The starting design is a 65-residue minibinder that lays two helices against a PepSY domain-containing protein from Xanthomonadaceae.

Target: MRRWILATSLALSACAAHADGLQNKWRLEISGNAESAGQIVVQVAPEKGEPIRATTQVAAGRAENAVARDIGTALQMVASNRYSVEVDDGEDVLVKKREGERDFAVTVIENTVQGVRVDIDAE

Starting binder: PPSEEEEEEAEEALRELAMRILKIAISIAKKLGMSEETIQAIAQIINNIYMELLKAVIEAAAANQ

Backbone model:
């Protein structure tokens, strides 16, 4: 009975922070066309070590497949020594750790582009 | 004004140039014995320049409509 109270508190915090926190690969799903100019900042953070931020500048009117390509290119340029990055199916960006690297997290630090959503899924 | 195909071709050419410059810059940095942190900073700078040039290409195409 006492374990239920502690488990509930820890589970809520742990699930919010760590349930999908570190994986060996992530998929970014880009949806929607850019209704405004702006930027999208994606962070790749290994379990240990410095996180890497990839900044993508997006022009108004940019189609979703072009936004995905731009995000993929930014990640390829700044993170390719530790991560394999490719654009999959036109609108997805697949990020996989290279051999010898630790599991990692991907987060969207900033998205000021109206009309564009970036959803992150562990695959 | 440039067609959609010509715009995509220009963007791809810019991307290929930027990736080539990146590879050369990283190769030189490694030969000079620069740290991983410095090499990462070089990559960030090149990406920033690429993104500004890409923005300019896109904006120039839009201005010529």
């Amino acid at each position: 009975m006492r374990r239920w109270i502690l488990a509930t508190s820890l589970a809520l915090s742990a699930c919010a922070a760590h349930a999908d926190g570190l994986q060996n690969k992530w998929r970014l799903e880009i949806s929607g066309n850019a209704e405004s100019a702006g930027q999208i900042v994606v962070q790749v953070a290994p379990e240990k070590g410095e996180p890497i931020r990839a900044t993508t500048q997006v022009a108004a009117g940019r189609a979703e497949n072009a936004v995905a390509r731009d995000i993929g290119t930014a990640l390829q340029m700044v993170a390719s020594n530790r991560y394999s990055v490719e654009v999959d199916d036109g609108e997805d960006v697949l990020v996989k750790k290279r051999e010898g690297e630790r599991d990692f997290a991907v987060t969207v630090i900033e998205n000021t582009v109206q009309g564009v959503r970036v959803d992150i899924d562990a695959e | 004004p440039p067609s959609e195909e010509e715009e995509e071709e220009a963007e791809e050419a810019l991307r290929e140039l930027a990736m080539r410059i990146l590879k050369i810059a990283i190769s030189i940095a490694k030969k000079l014995g620069m740290s991983e942190e410095t090499i990462q900073a070089i990559a960030q700078i090149i990406n920033n320049i690429y993104m500004e040039l890409l923005k300019a290409v896109i904006e120039a195409a839009a201005a010529n409509q």

The binder's first helix meets target R62, R69, T73, Q76 and M77. Its second follows the target's helix and the strand from I52 to Q57. All structures and binding changes here are computed predictions, unconfirmed by measurement. Each mutant is made from, and compared with, the best design so far, called the parent sequence.

## Mutant 1

Q: Binder E11 forms salt bridges with target R62 and R69, and A43 grazes target M77 and V78. Do E11Y and A43G reduce affinity?

A: Yes, predicted affinity falls sharply. Y11 rests against target R62, and the binder shifts, with its E8 and E12 taking over the salt bridges. Binder R15 and Q40 each lose a hydrogen bond. The missing charge or glycine's helix-loosening effect could be responsible.

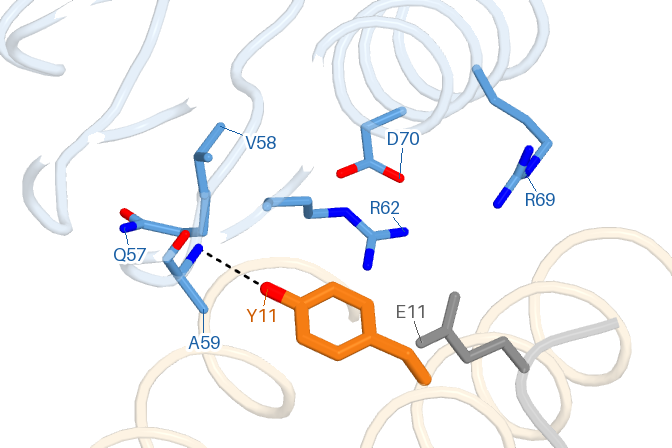
E11Y near target R62 and R69, with the old side chain gray, the new one orange and target residues blue. In every panel, a dashed line is a polar contact in that particular model; the text follows the consensus of the predictions, so the two can differ.

## Mutant 2

Q: Besides E11's salt bridges, binder Q40 touches target I52 and hydrogen-bonds to V78's backbone, Y50 covers target T73 and M77, and I58 meets target R62. What would you expect from E11D, Q40N, Y50R and I58W?

A: Expect much weaker binding. D11 keeps the salt bridges but approaches the negative target D70, and W58 adds target A59. The shorter N40 loses its hydrogen bond and R50 leaves target M77, losses that may outweigh the gains.

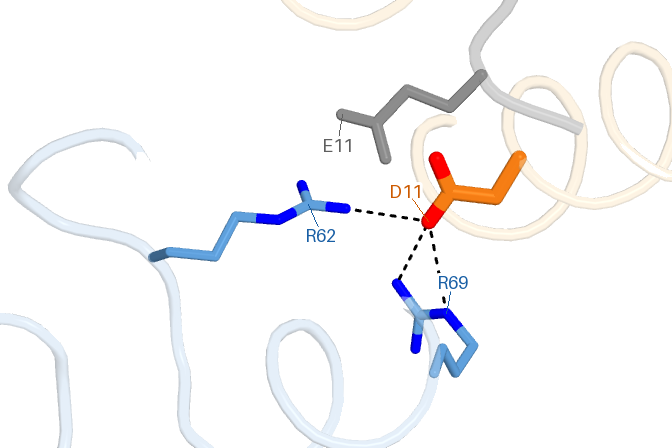
E11D beside target R62 and R69.

## Mutant 3

Q: Binder R15 hydrogen-bonds to target T73 and Q76, while E11, A43 and Y50 sit as before. Are E11A, R15N, A43L and Y50E harmful or helpful?

A: Very harmful, by prediction. No reliable bound arrangement emerges. Removing the salt bridges and placing a charge beside the oily target M77 are plausible causes.

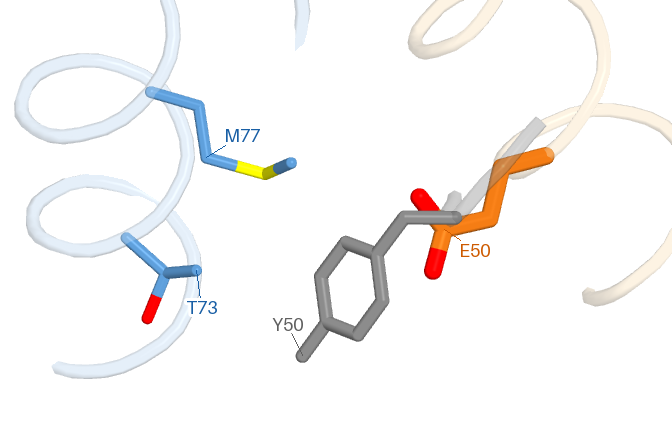
Y50E laid onto the parent's pose, with target T73 and M77.

## Mutant 4

Q: Binder Q40 lies against target I52 and bonds to the backbone of target V78. Does Q40F reduce affinity?

A: Yes, computed affinity drops steeply. F40 still touches target I52, but its ring cannot make the hydrogen bond. This lone change suggests that the bond matters more here than added hydrophobic bulk.

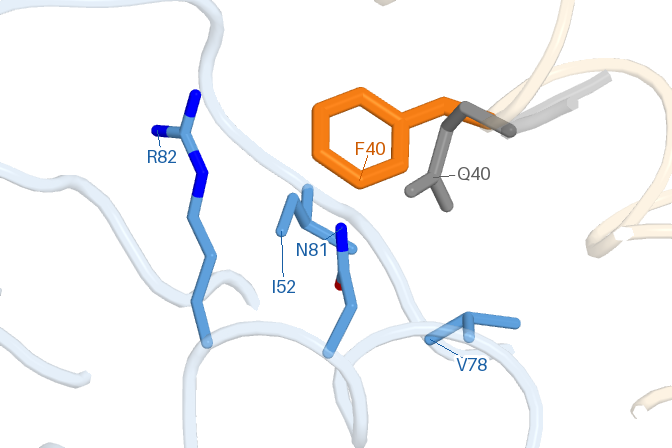
Q40F among target I52, V78, N81 and R82.

## Mutant 5

Q: Binder N47 hydrogen-bonds to target T55's backbone and touches target A74 and M77. Binder A18 and A43 skim that methionine, and E11 pairs with the arginines. What would you expect from E11A, A18N, A43L and N47D?

A: Expect far weaker binding, with no dependable model of the complex. Aspartate lacks asparagine's hydrogen-bond donor and brings charge to a largely nonpolar spot, though the other changes may contribute.

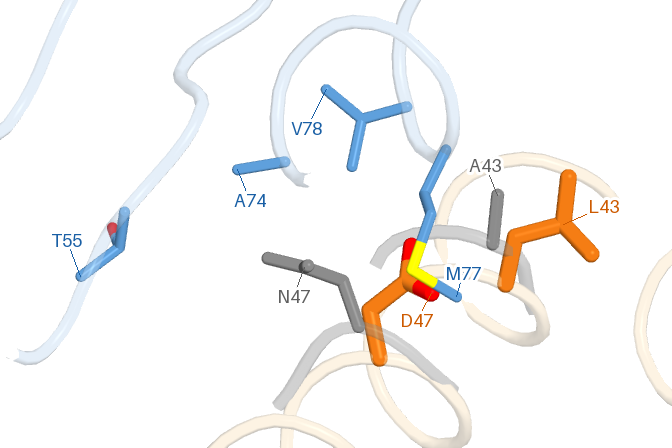
N47D and A43L laid onto the parent's pose, with target T55, A74, M77 and V78.

## Mutant 6

Q: Binder Q44 touches target V78 and, like N47, bonds to the target strand's backbone, in its case at R53. Binder A18 and A43 lightly touch target M77. Are A18H, A43P, Q44Y and N47S harmful or helpful?

A: Predicted to be severely harmful. The binder finds no convincing placement. Both strand-binding amides are gone, and proline probably disrupts the second helix.

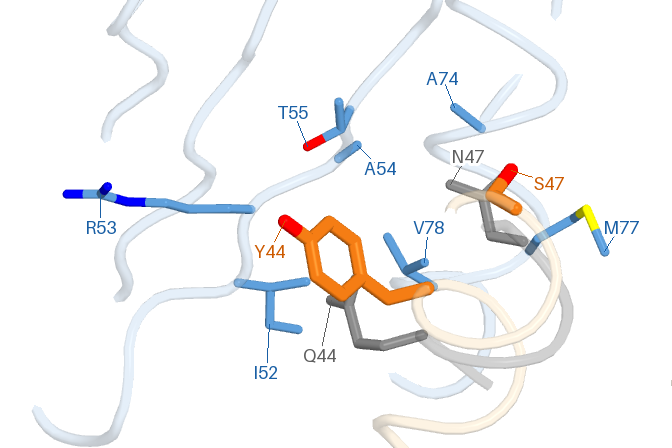
Q44Y and N47S laid onto the parent's pose, near target R53, T55, M77 and V78.

## Mutant 7

Q: Binder K55 has no lasting contact with the target. Does K55L reduce affinity?

A: No, predicted affinity increases. L55 settles against target Q57 and A59. Leucine suits a helix and probably extends the buried surface where lysine contributes little. K55L joins the parent sequence.

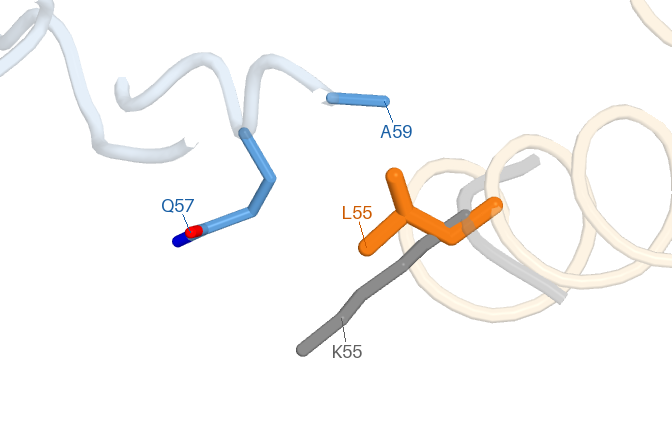
K55L beside target Q57 and A59.

## Mutant 8

Q: Binder L22 rests on target M77. What would you expect from L22M?

A: Expect weaker binding. M22 keeps that contact and binder A18 moves against the same residue, so the contacts do not explain the decline. Leucine's compact, less flexible shape may fit better.

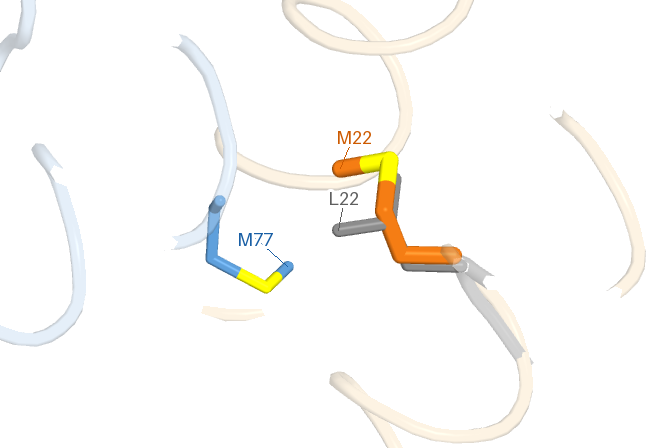
L22M beside target M77.

## Mutant 9

Q: Binder A43 only brushes target M77 and V78, and L54 does the same with target R62 and D70. Are A43M and L54K harmful or helpful?

A: Helpful, according to the prediction. M43 spreads across target M77, V78, A79 and N81. K54 forms a salt bridge with target D70 and hydrogen bonds to target T56 and Q57's backbone, despite the like-charged R62 nearby.

Binder R15 loses its bond to target T73, and Y50 slips off target M77. The new packing and charge pairing plausibly outweigh this, though their shares are unknown. Both changes are carried forward.

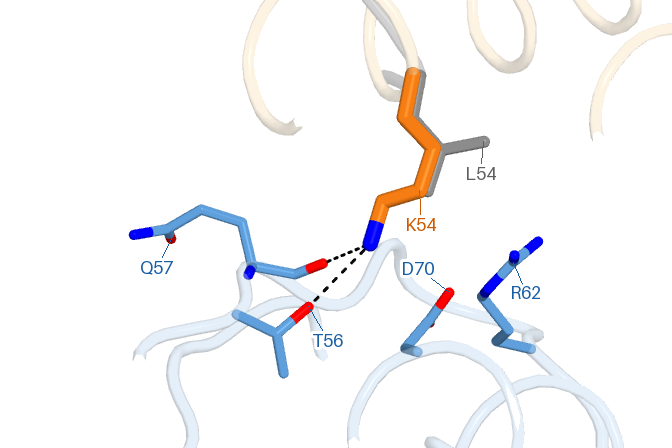
L54K among target T56, Q57, R62 and D70.

## Mutant 10

Q: Binder E52 makes no persistent target contact. Does E52A reduce affinity?

A: Yes, modelled affinity decreases. A52 also stays clear of the target, but binder K54 loses its hydrogen bond to target T56. The effect seems indirect, perhaps through the helix's charge balance or positioning.

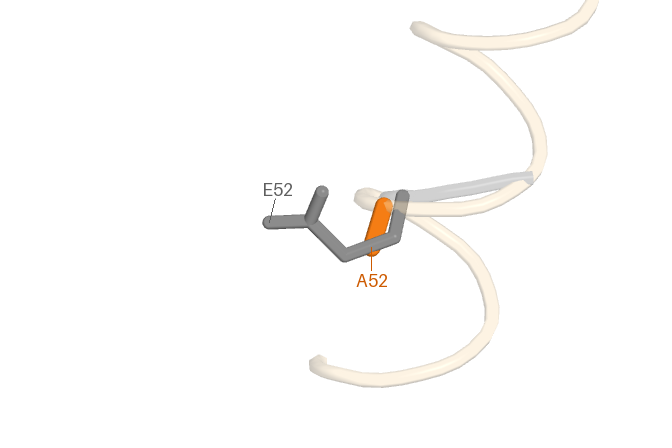
E52A, with no target residue close enough to draw.

## Mutant 11

Q: Binder E7 has no regular partner, E11 now pairs with target R62, R15 bonds to target Q76, and Y50 touches target T73. What would you expect from E7H, E11L, R15Q and Y50L?

A: Expect a large loss of binding. H7 stays unengaged, L11 merely skims target A59, Q15 touches target T73 without the Q76 bond, and L50 moves to target M77. Binder E12 picks up target R62, apparently too little compensation for the lost polar contacts.

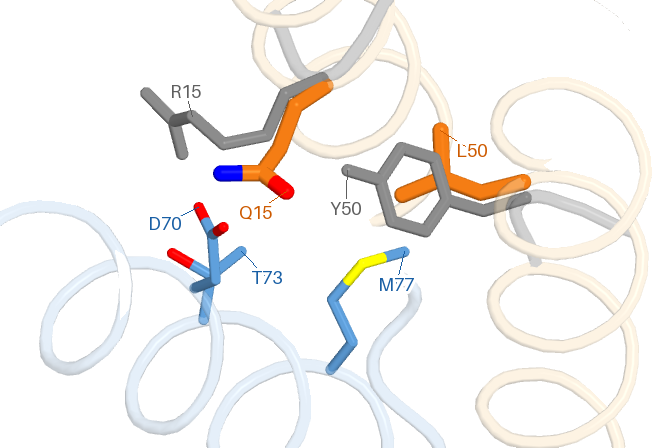
R15Q and Y50L near target D70, T73 and M77, with the old binder laid onto the new pose.

## Mutant 12

Q: Binder M19 touches target Q76 and M77, I46 touches target M77, M51 lies on target T55 and T56, and I26 has no steady partner. Are M19L, I26V, I46L and M51Q harmful or helpful?

A: Helpful, as computed. L19 keeps its partners, V26 remains unengaged, and L46 eases away from target M77. Q51 lies along target T56 and Q57 and hydrogen-bonds to the latter's backbone, while binder K54 loses its T56 bond but moves clear of target R62. Another amide along the strand may explain the gain, although no change is isolated. All four enter the parent sequence.

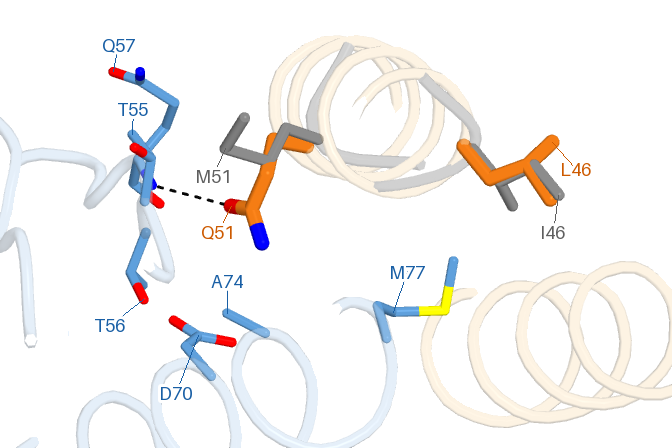
M51Q and I46L near target T56, Q57 and M77.

## Mutant 13

Q: Binder L22 touches target M77, K54 pairs with target D70 and bonds to Q57's backbone, and E36 and E52 lack steady partners. Do L22Y, E36L, E52R and K54R reduce affinity?

A: Yes, predicted affinity falls a long way. Y22 still meets target M77, while L36 and R52 stay unengaged. R54 preserves lysine's contacts but nears the positive target R62. Binder Q40 loses its backbone bond and M43 leaves target M77, possibly because the larger tyrosine crowds that patch.

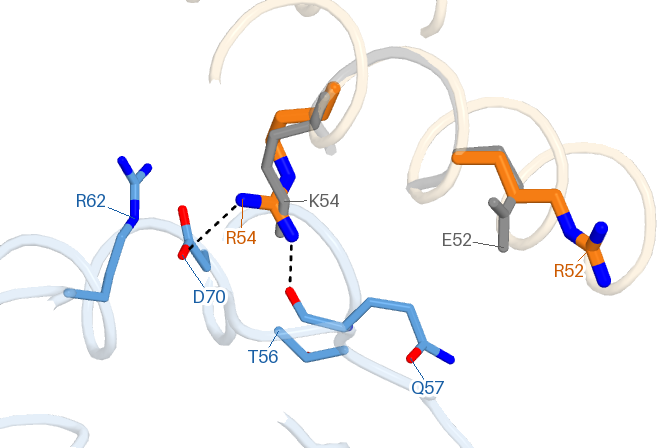
K54R and E52R, with target T56, Q57, R62 and D70.

## Mutant 14

Q: Binder E11 pairs with target R62, I39 grazes target N81, L55 touches target Q57 and A59, and I58 touches target A59 and R62. What would you expect from E11V, I39P, L55N and I58L?

A: Expect much weaker binding. V11 gives up the salt bridge, though binder E8 engages target R62 and R69. N55 loses target A59, L58 keeps its partners, and P39 leaves the target. Reduced packing and a proline-strained helix may both contribute.

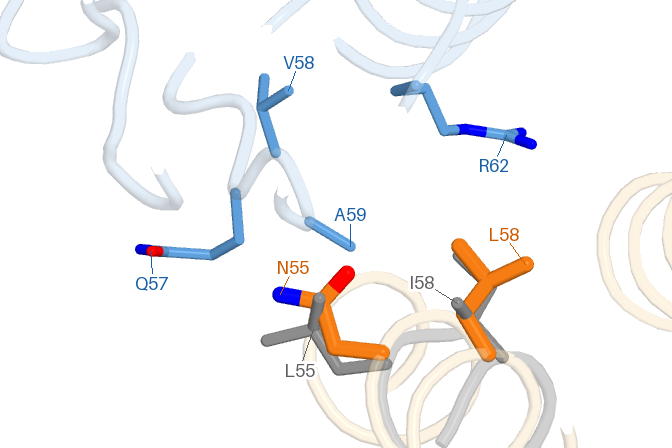
L55N and I58L near target Q57, A59 and R62.

## Mutant 15

Q: Binder E11 pairs with target R62, L19 covers target Q76 and M77, Q40 bonds to target V78's backbone, and Y50 meets target T73. Are E11Q, L19A, Q40N and Y50W harmful or helpful?

A: Strongly harmful in the prediction, which yields no trustworthy complex. Losing a charge, trimming the cover over target M77 and shortening the amide at binder position 40 probably add up.

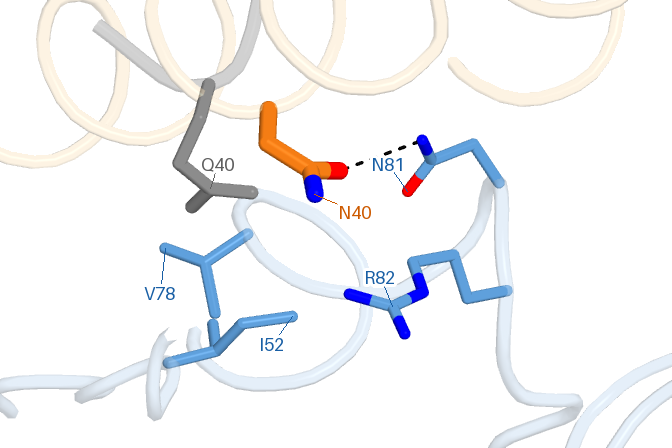
Q40N near target I52, V78, N81 and R82.

## Mutant 16

Q: Binder R15 now touches target R69 and bonds to T73, A18 and L46 border target M77, and K54 holds target D70 and Q57. Do R15A, A18Q, L46M and K54F reduce affinity?

A: Yes, affinity is predicted to fall greatly, and the binder's position becomes uncertain. Neither alanine nor phenylalanine can supply the polar bonds of the residues they replace, a likely part of the cause.

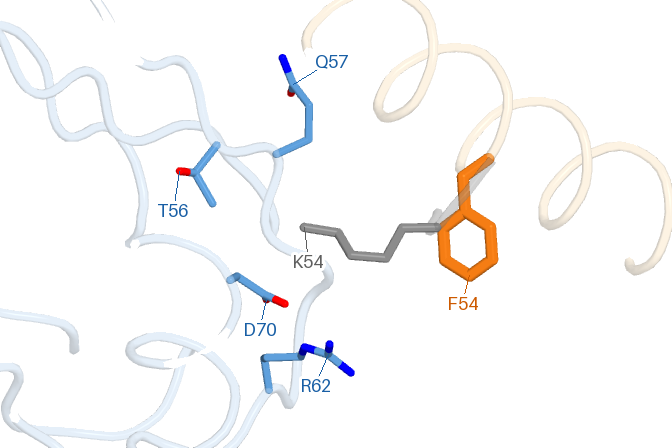
K54F laid onto the parent's pose, with target T56, Q57, R62 and D70.

## What the target favors

The best design is mutant 12, carrying M19L, I26V, A43M, I46L, M51Q, L54K and K55L. Its interface is confidently modelled, and it is predicted to bind far better than the start.

Final binder: PPSEEEEEEAEEALRELALRILKIAVSIAKKLGMSEETIQAIMQILNNIYQELKLAVIEAAAANQ

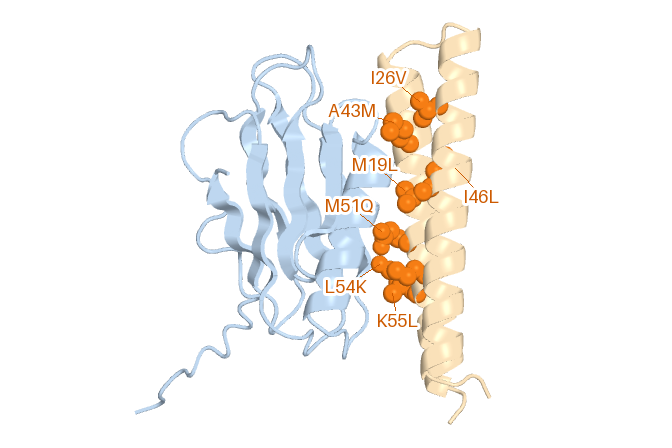
The final complex, with the target pale blue, the binder pale orange and side chains that differ from the start as orange spheres.

The predictions favor nonpolar cover around target M77 and V78, from binder A18, L19, L22 and M43, and near target A59, from L55 and I58. Binder Y50 covers target T73. Amides at binder 40, 44, 47 and 51 bond to the target backbone at V78, R53, T55 and Q57, respectively. Binder E11 and K54 offer opposite charges to target R62 and D70, and R15 bonds to target T73.

Single changes support Q40, L22, L55 and the noncontacting E52 most directly; the other preferences rest on contacts and combined changes. The predictions argue against removing the backbone-binding amides, replacing the charges at binder 11, 15 and 54, crowding target M77 or placing charge beside it, and putting proline or glycine into the second helix.